# Side-chain replacements in a nanobody against bacterial carboxymethylenebutenolidase

The target is a bacterial carboxymethylenebutenolidase, or possibly one domain of it: MVSFHGLLHSPENVSVVKPIRTKILALHGYEDPMVPVSQVTAFENEMTNAHADWQVHVYGNTKHAFTNPQANDPNLGTVYNNVADKRSWVTMKSFFEEIFKT

The starting nanobody, numbered sequentially along its chain, is: QVQLVETGGGLVQAGGSLRLSCAASGNSSDLILMGWYRQAPGKQRELVAAIFSRGDTKYADSVQGRFTISRDNAKNAVYLQMNSLTPEDTAVYFCNAYPMGGGILIIGEPYWGQGTQVTVSS

Predicted complex (target, then binder):
């Protein structure tokens, strides 16, 4: 498992960026209070600098844990979103269909 | 993090059956996709079957109709029932799993098991 925050540890003091050979799919709720926009941008820059095959899909009106039907804690910003869940599932299956062909 | 342990491999006669099991242990995560791959000596590792957490399945053409993948989400376990085995099925079988991370869902490198040998004699 790779969290978004775990991939933001780009070493600014390192002159060499190691390539990432795995394909990366990020599914992000735009209103996720735990992931500022600046962290999304930093992740995209890190993936680009690592020459990764990456994509980030962003869902409007969508918070943290949006694919978990039991997420219902608005104070923490963990809220299920049925529409984003269905859309992201389709995207995720398409991503794996590509992986299965290679 | 997550460790995958395969069991159920062994020696079986052609036409026979085996059931492989793979259990995930370690930190709990949603395993969005679990699967079985195999590698015969001198050949590339190939997909055998995969199953998503919501039940959708994928099979390689060579095993369709003979093999059945299933999973137990509560146990984070995946199973492969292998029927009508032939010597062409002889390989090391590897379990893998893709986690889906916390608040932002990032799908990247899977976890792999150490593999279990399946040998089908004629």
């Amino acid at each position: 498992m790779v969290s978004f925050h775990g991939l933001l540890h780009s070493p600014e003091n390192v002159s060499v960026v190691k390539p990432i050979r795995t394909k990366i799919l990020a599914l992000h709720g735009y209103e996720d209070p735990m992931v500022p926009v600046s962290q999304v941008t930093a992740f995209e820059n890190e993936m680009t600098n690592a020459h990764a095959d990456w994509q980030v899909h962003v869902y409007g009106n969508t918070k943290h844990a949006f694919t978990n039907p039991q997420a219902n804690d608005p104070n923490l910003g963990t809220v299920y979103n049925n529409v984003a869940d269905k859309r992201s599932w389709v995207t995720m299956k398409s991503f794996f269909e590509e992986i299965f062909k290679t | 993090q997550v460790q995958l342990v395969e069991t159920g491999g062994g020696l079986v006669q052609a036409g026979g059956s085996l059931r492989l099991s793979c259990a995930a242990s370690g930190n709990s995560s949603d395993l969005i996709l679990m699967g079985w791959y195999r590698q015969a000596p001198g050949k590339q590792r190939e997909l055998v079957a995969a199953i998503f957490s919501r039940g959708d399945t994928k099979y390689a053409d060579s095993v369709q109709g003979r093999f059945t993948i299933s999973r137990d989400n509560a146990k984070n376990a995946v199973y492969l029932q292998m029927n009508s085995l032939t010597p062409e099925d002889t390989a090391v079988y590897f379990c893998n799993a893709y986690p889906m991370g916390g608040g932002i869902l990032i799908i990247g490198e899977p976890y792999w098991g150490q593999g279990t040998q399946v040998t089908v004699s004629s």

All structures and outcomes here are computed predictions, and binding has not been measured.

## 1. p.Phe52Trp

With p.Phe52Trp in CDR2, the nanobody is a poorer predicted binder than the starting design, which remains the incumbent. Tryptophan covers the same helical target residues as phenylalanine, Trp89, Met92, Lys93 and Phe96, but binder Ile32 loses target Phe96. The larger ring may disturb neighbouring packing.

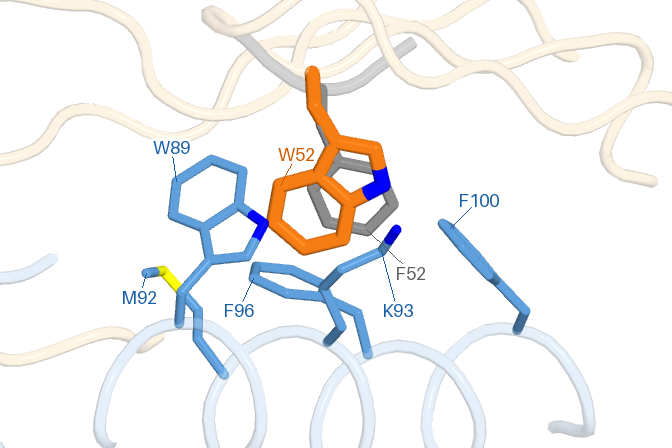
p.Phe52Trp, with the old side chain gray, the new one orange, and target residues including Trp89 and Phe96 blue. In every panel, a dashed line is a polar contact in that particular model; the text goes by what most predictions agree on, which may be fewer bonds.

## 2. p.Arg54Tyr

Predicted affinity falls steeply with p.Arg54Tyr, and the mutant has no reliable docked position. In CDR2, arginine forms a salt bridge with target Asp85 and rests against Trp89. Tyrosine cannot supply the positive charge, which probably explains the loss.

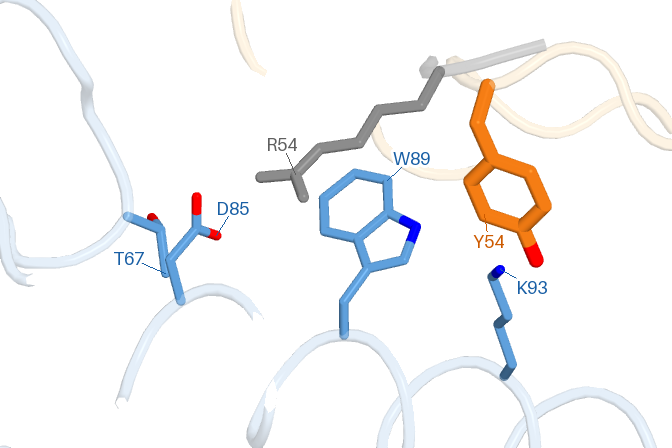
p.Arg54Tyr near target Asp85 and Trp89.

## 3. p.Ala50Leu/p.Arg54Phe

The CDR2 pair p.Ala50Leu/p.Arg54Phe is predicted to be very harmful. Leucine adds bulk where alanine meets target Phe100, while phenylalanine removes the charge that pairs with target Asp85. The binding arrangement becomes uncertain, and although the preceding mutant implicates position 54, either replacement could contribute.

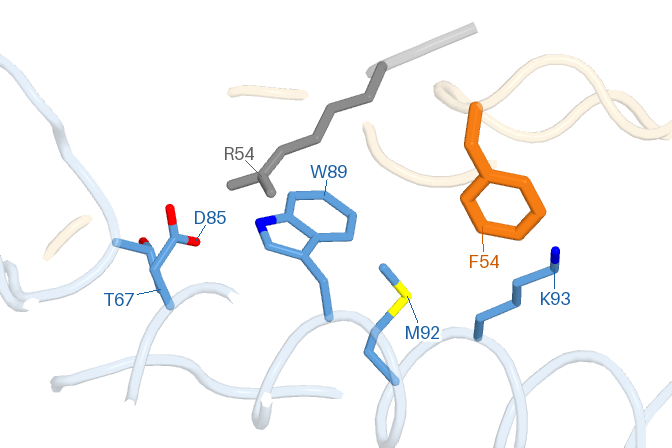
p.Arg54Phe near target Asp85 and Trp89.

## 4. p.Phe52Arg

The p.Phe52Arg mutant is a far poorer predicted binder, with no dependable placement on the target. Phenylalanine lies on a largely nonpolar patch around target Trp89, Met92 and Phe96. A flexible cation probably suits this patch badly, especially beside the target's positively charged Lys93.

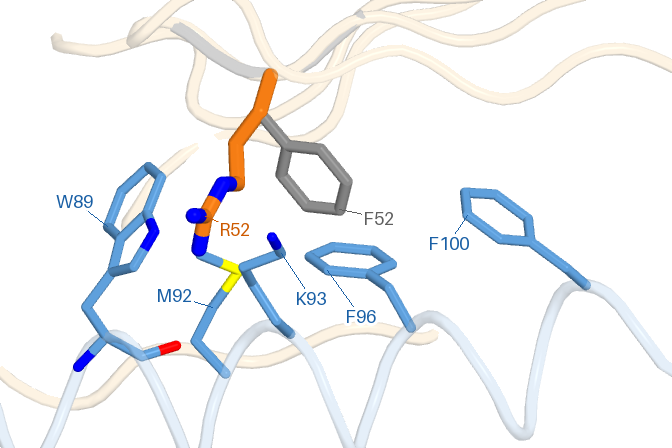
p.Phe52Arg laid onto the earlier design's pose, near target Trp89, Met92, Lys93 and Phe96.

## 5. p.Ser53Pro/p.Arg54Met

Combining p.Ser53Pro/p.Arg54Met in CDR2 sharply lowers predicted affinity. Ser53 only grazes target Trp89, but proline would constrain the loop, and methionine offers a long side chain with no charge for target Asp85. Docking is again unresolved, as in every mutant lacking Arg54, though proline may share the blame.

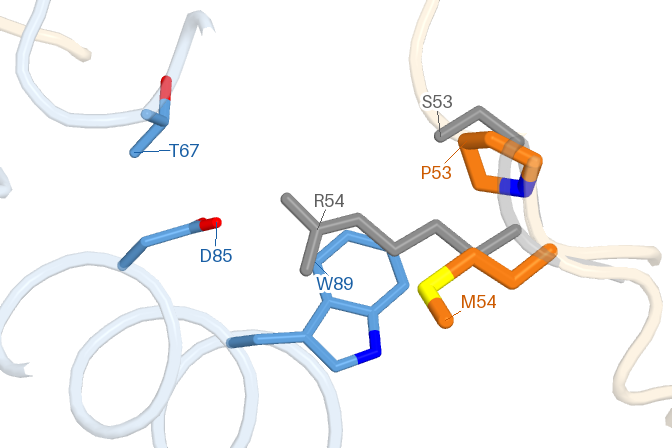
p.Ser53Pro/p.Arg54Met near target Asp85 and Trp89.

## 6. p.Leu33Ile/p.Ile106Leu

Predicted affinity falls with p.Leu33Ile/p.Ile106Leu. Position 33 in CDR1 keeps target Phe96 and Phe100. In CDR3, however, Ile106 nestles among target Phe4, Leu7, Ala26 and Phe43, whereas leucine reaches only Met1. That lost hydrophobic packing is a plausible cause, although neither replacement is tested alone.

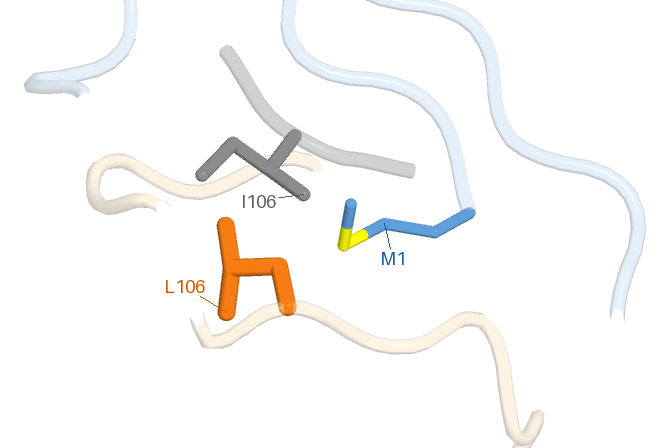
p.Ile106Leu near target Met1, with the old binder laid onto the new pose.

## 7. p.Ile32Leu/p.Gly102Lys

The pair p.Ile32Leu/p.Gly102Lys is predicted to be harmless, but does not displace the incumbent. Leucine in CDR1 preserves the nonpolar contacts with target Trp89, Met92 and Phe96. Position 102 in CDR3 exchanges a glancing contact with target His64 for a backbone hydrogen bond to Phe4, without net benefit.

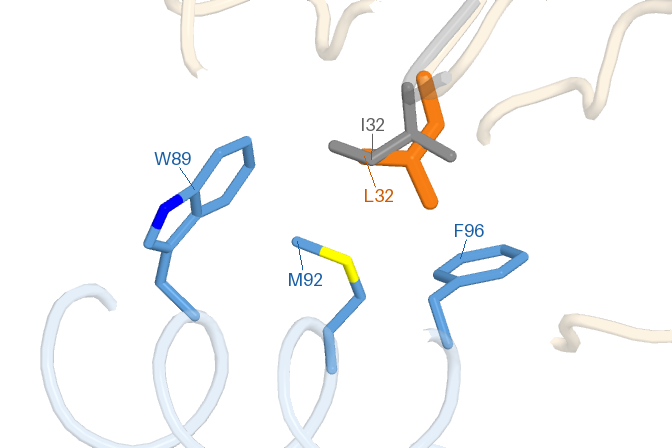
p.Ile32Leu against target Trp89, Met92 and Phe96.

## 8. p.Ser53Ala

Predicted affinity is essentially unchanged by p.Ser53Ala, which is not kept. Serine only skims target Trp89 and alanine makes no persistent contact, so this CDR2 hydroxyl appears dispensable.

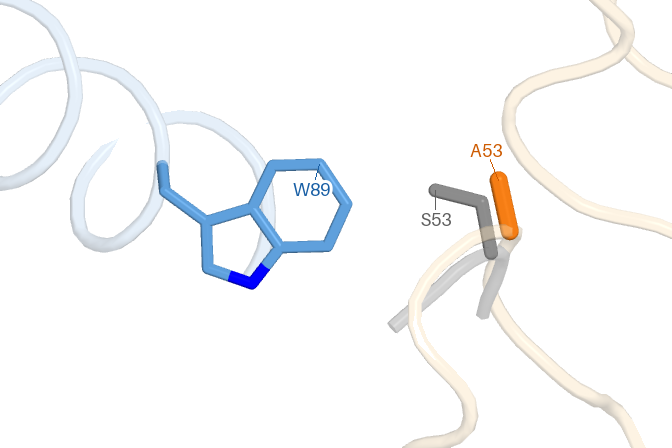
p.Ser53Ala near target Trp89.

## 9. p.Leu33Tyr

Introducing p.Leu33Tyr into CDR1 gives a poorer predicted binder. Both side chains lie against target Phe96 and Phe100, so the contacts do not explain the decline. A rigid ring with a polar tip may fit less well than leucine.

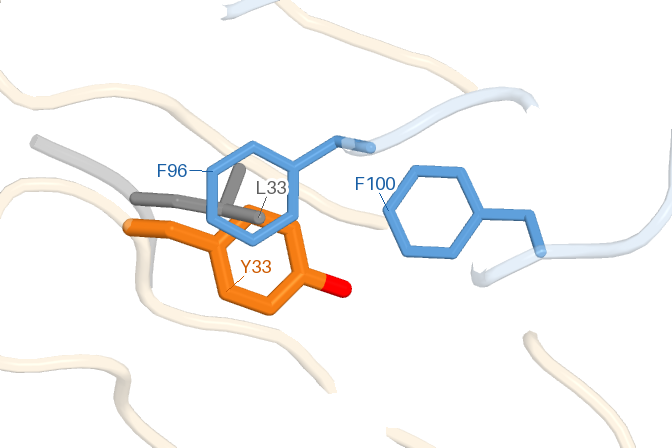
p.Leu33Tyr against target Phe96 and Phe100.

## 10. p.Ile107Phe

The CDR3 replacement p.Ile107Phe is predicted to be neutral and is set aside. Phenylalanine retains the backbone hydrogen bond to target strand residue Leu25 and the packing against Leu25, Met92, Phe95 and Phe96. It also reaches target Leu27, a gain perhaps offset by binder Ile32 losing target Phe96.

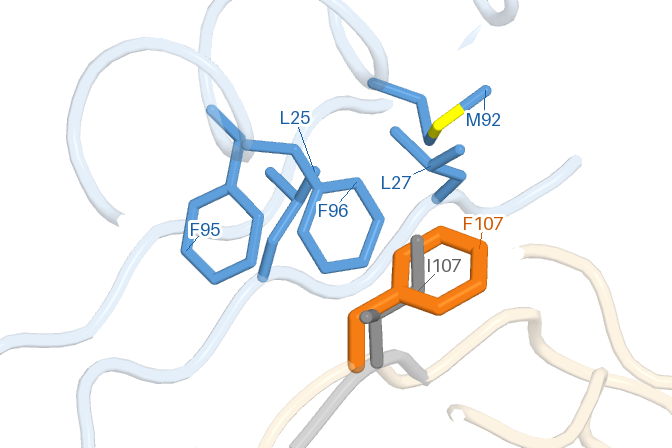
p.Ile107Phe among target Leu25, Leu27, Met92, Phe95 and Phe96.

## 11. p.Gly102Asn

With p.Gly102Asn, predicted affinity holds level and the incumbent stays. Glycine brushes target His64, and asparagine brushes both His64 and Phe4. This CDR3 position seems too peripheral for the added amide to matter.

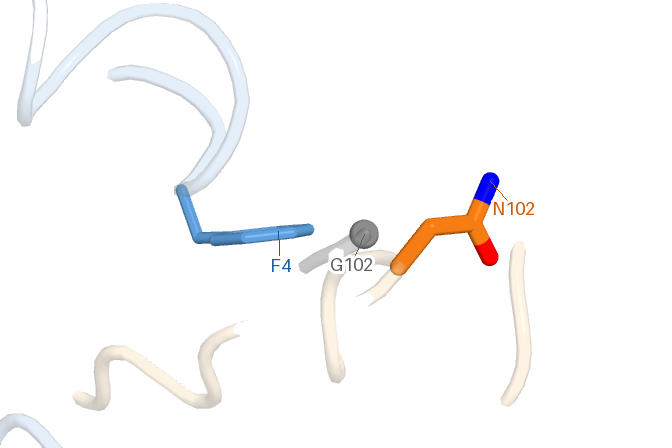
p.Gly102Asn near target Phe4.

## 12. p.Ile107Tyr

The p.Ile107Tyr mutant matches the incumbent in predicted affinity without replacing it. Tyrosine keeps isoleucine's backbone bond to target Leu25 and its packing against Leu25, Met92, Phe95 and Phe96. The site apparently accepts either branched or aromatic side chains.

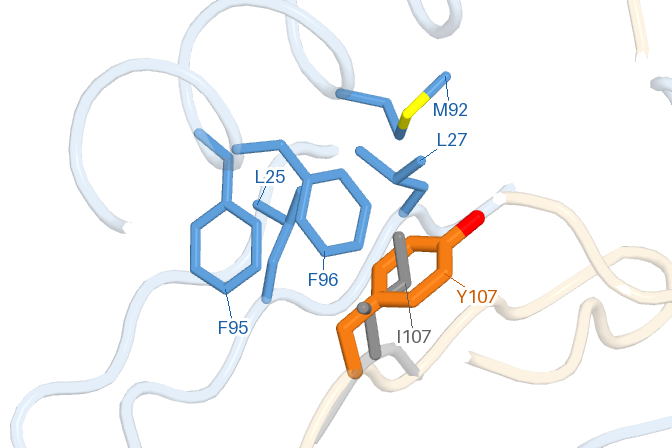
p.Ile107Tyr among target Leu25, Met92, Phe95 and Phe96.

## 13. p.Leu105Arg

Predicted affinity rises with p.Leu105Arg in CDR3, and this mutant becomes the incumbent. Leucine lies against target Leu27 and Thr67. Arginine keeps the backbone hydrogen bond to Leu27, packs against Phe66 and Thr67, and adds a hydrogen bond to Thr67. Its long chain and polar tip seem suited to this partly polar target loop. Neighbouring binder Ile104 also gains target Val40 and Phe43, which may help.

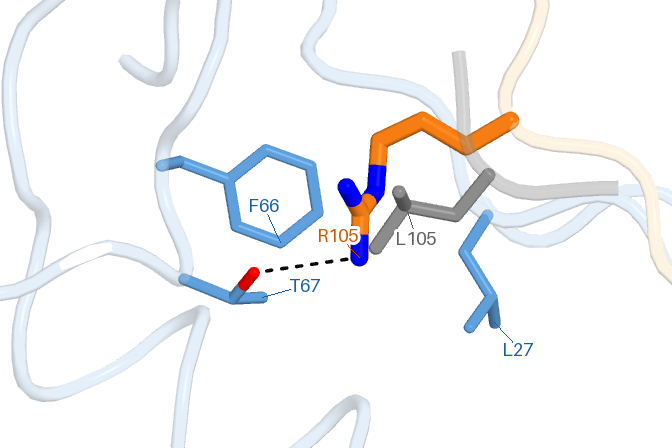
p.Leu105Arg beside target Leu27, Phe66 and Thr67.

## 14. p.Phe52Tyr/p.Gly103Pro

Adding p.Phe52Tyr/p.Gly103Pro yields a better predicted binder, which takes over as the incumbent. Tyrosine preserves the ring contacts with target Trp89, Met92, Lys93 and Phe96, although binder Ile32 loses target Trp89. In CDR3, glycine merely skirts target Asp32, Val35 and His64, whereas proline sits against Leu7 and Gln39 and may stiffen the loop. Credit cannot be assigned to either replacement alone.

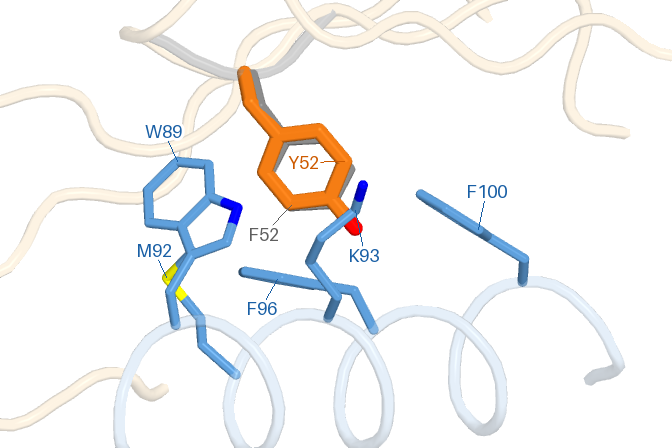
p.Phe52Tyr against target Trp89, Met92, Lys93 and Phe96.

## 15. p.Ala50Leu/p.Pro103Tyr

The combination p.Ala50Leu/p.Pro103Tyr is predicted to be harmful and is discarded. Leucine, like alanine, meets target Phe100. Tyrosine gives up proline's packing on target Leu7 and Gln39 for faint contacts with Asp32, Met34, Val35 and His64. Binder Ile32 regains target Trp89, while binder Tyr111 loses target His9. Looser CDR3 packing could explain the decline, but crowding at position 50 is not excluded.

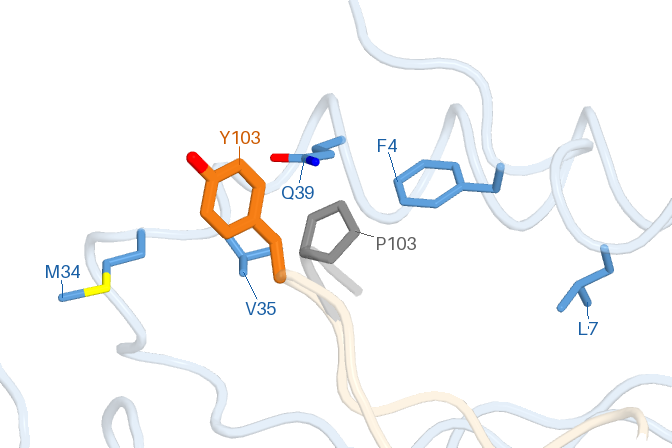
p.Pro103Tyr near target Leu7, Met34, Val35 and Gln39.

## 16. p.Ser29Phe

No clear change in predicted affinity follows p.Ser29Phe, so the incumbent stands. This CDR1 serine has no lasting target contact, whereas phenylalanine reaches target Leu7. Binder Ile104 meanwhile loses target Val40, and the two changes may cancel.

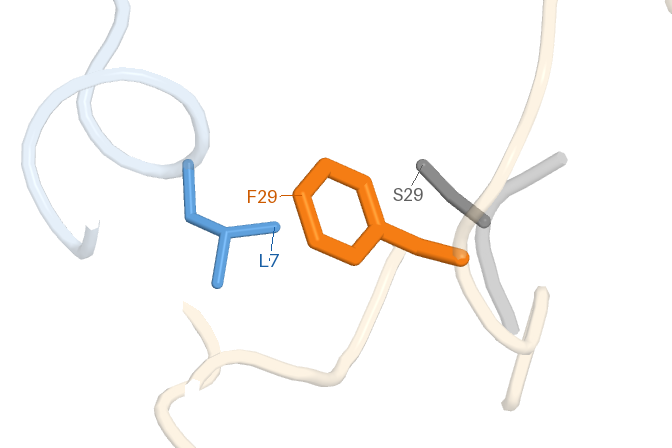
p.Ser29Phe beside target Leu7.

## 17. p.Tyr52Ile/p.Tyr98His

The p.Tyr52Ile/p.Tyr98His mutant is a much poorer predicted binder and is not retained. Isoleucine loses target Met92, and position 98 in CDR3 moves from target Phe96 to Ile99. Binder Asp56 and Arg105 also lose packing against target Lys93 and Thr67, respectively. New contacts by binder Ile32, Pro99 and Ile104 do not compensate. The tyrosine rings probably cover the helix better, although their separate contributions are unknown.

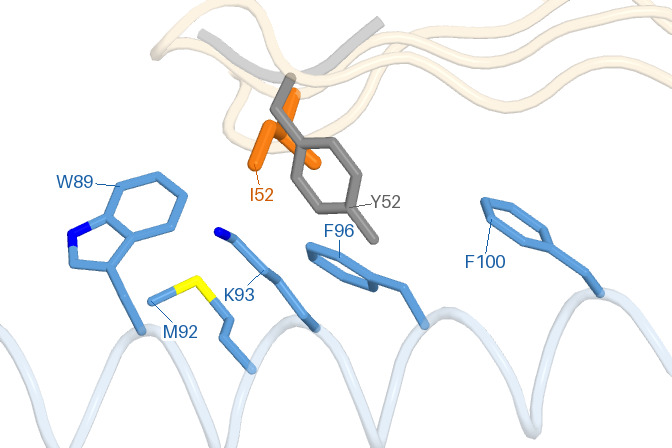
p.Tyr52Ile near target Trp89, Met92, Lys93 and Phe96.

## 18. p.Gly102Asp/p.Ile104Met

The CDR3 pair p.Gly102Asp/p.Ile104Met is predicted to be helpful and is adopted. Position 102 trades a marginal contact with target Leu7 for one with His64, while methionine meets the same target residues as isoleucine: Val35, Val40 and Phe43. These contacts leave the gain unexplained. Flexible methionine may fit this hydrophobic patch better, but aspartate could equally be responsible.

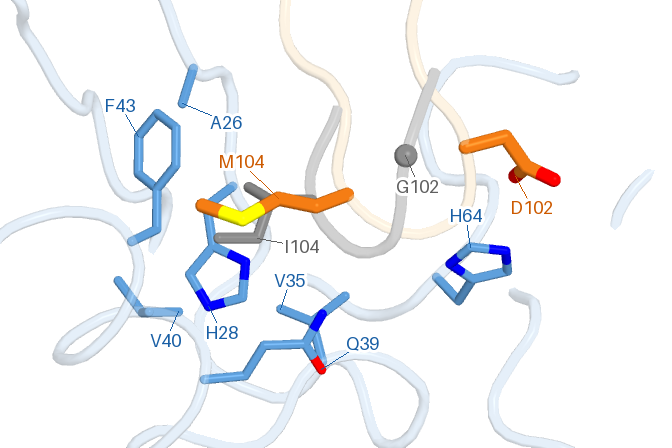
p.Gly102Asp/p.Ile104Met near target Val35, Val40, Phe43 and His64.

## The resulting design and the target's preferences

The best design carries p.Phe52Tyr/p.Gly102Asp/p.Gly103Pro/p.Ile104Met/p.Leu105Arg. It is a far better predicted binder than the starting nanobody, with a confidently modelled interface.

Its sequence is: QVQLVETGGGLVQAGGSLRLSCAASGNSSDLILMGWYRQAPGKQRELVAAIYSRGDTKYADSVQGRFTISRDNAKNAVYLQMNSLTPEDTAVYFCNAYPMGDPMRIIGEPYWGQGTQVTVSS

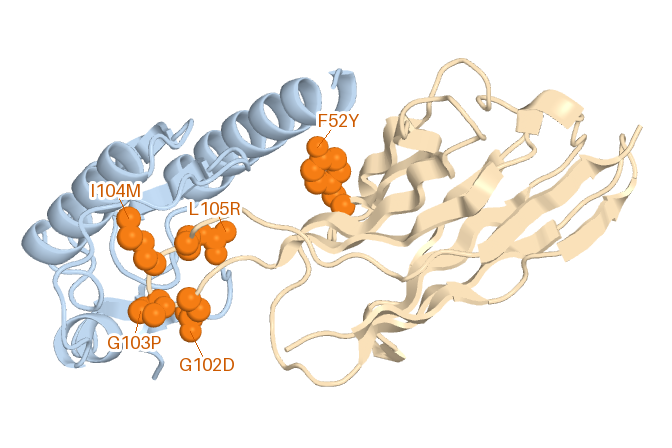
The final complex, with the target pale blue, the binder pale orange and side chains that differ from the start as orange spheres.

Against the target's helical face of Trp89, Met92, Phe96 and Phe100, the predictions favor nonpolar cover: aliphatic residues at binder positions 32 and 33, phenylalanine or tyrosine at 52, and retention of Ala50 and Tyr98. Complementary charges border this patch, with binder Arg54, Asp56 and Lys58 pairing with target Asp85, Lys93 and Glu97, respectively. Of these, only Arg54 is probed by replacement, and it appears critical.

In CDR3, the predictions favor backbone bonds from positions 105 and 107 to target strand residues Leu27 and Leu25, with arginine at 105 reaching target Thr67 and a large hydrophobic or aromatic residue at 107. Binder Pro103, Met104 and Ile106 supply nonpolar packing around target Val35, Val40 and Phe43, while position 102 appears permissive.

The predictions argue against losing Arg54, placing tryptophan or arginine at 52, and placing tyrosine at 33. Leucine at 50 or 106, isoleucine at 33 or 52, proline at 53, histidine at 98 and tyrosine at 103 also warrant caution, although each is seen only in combination.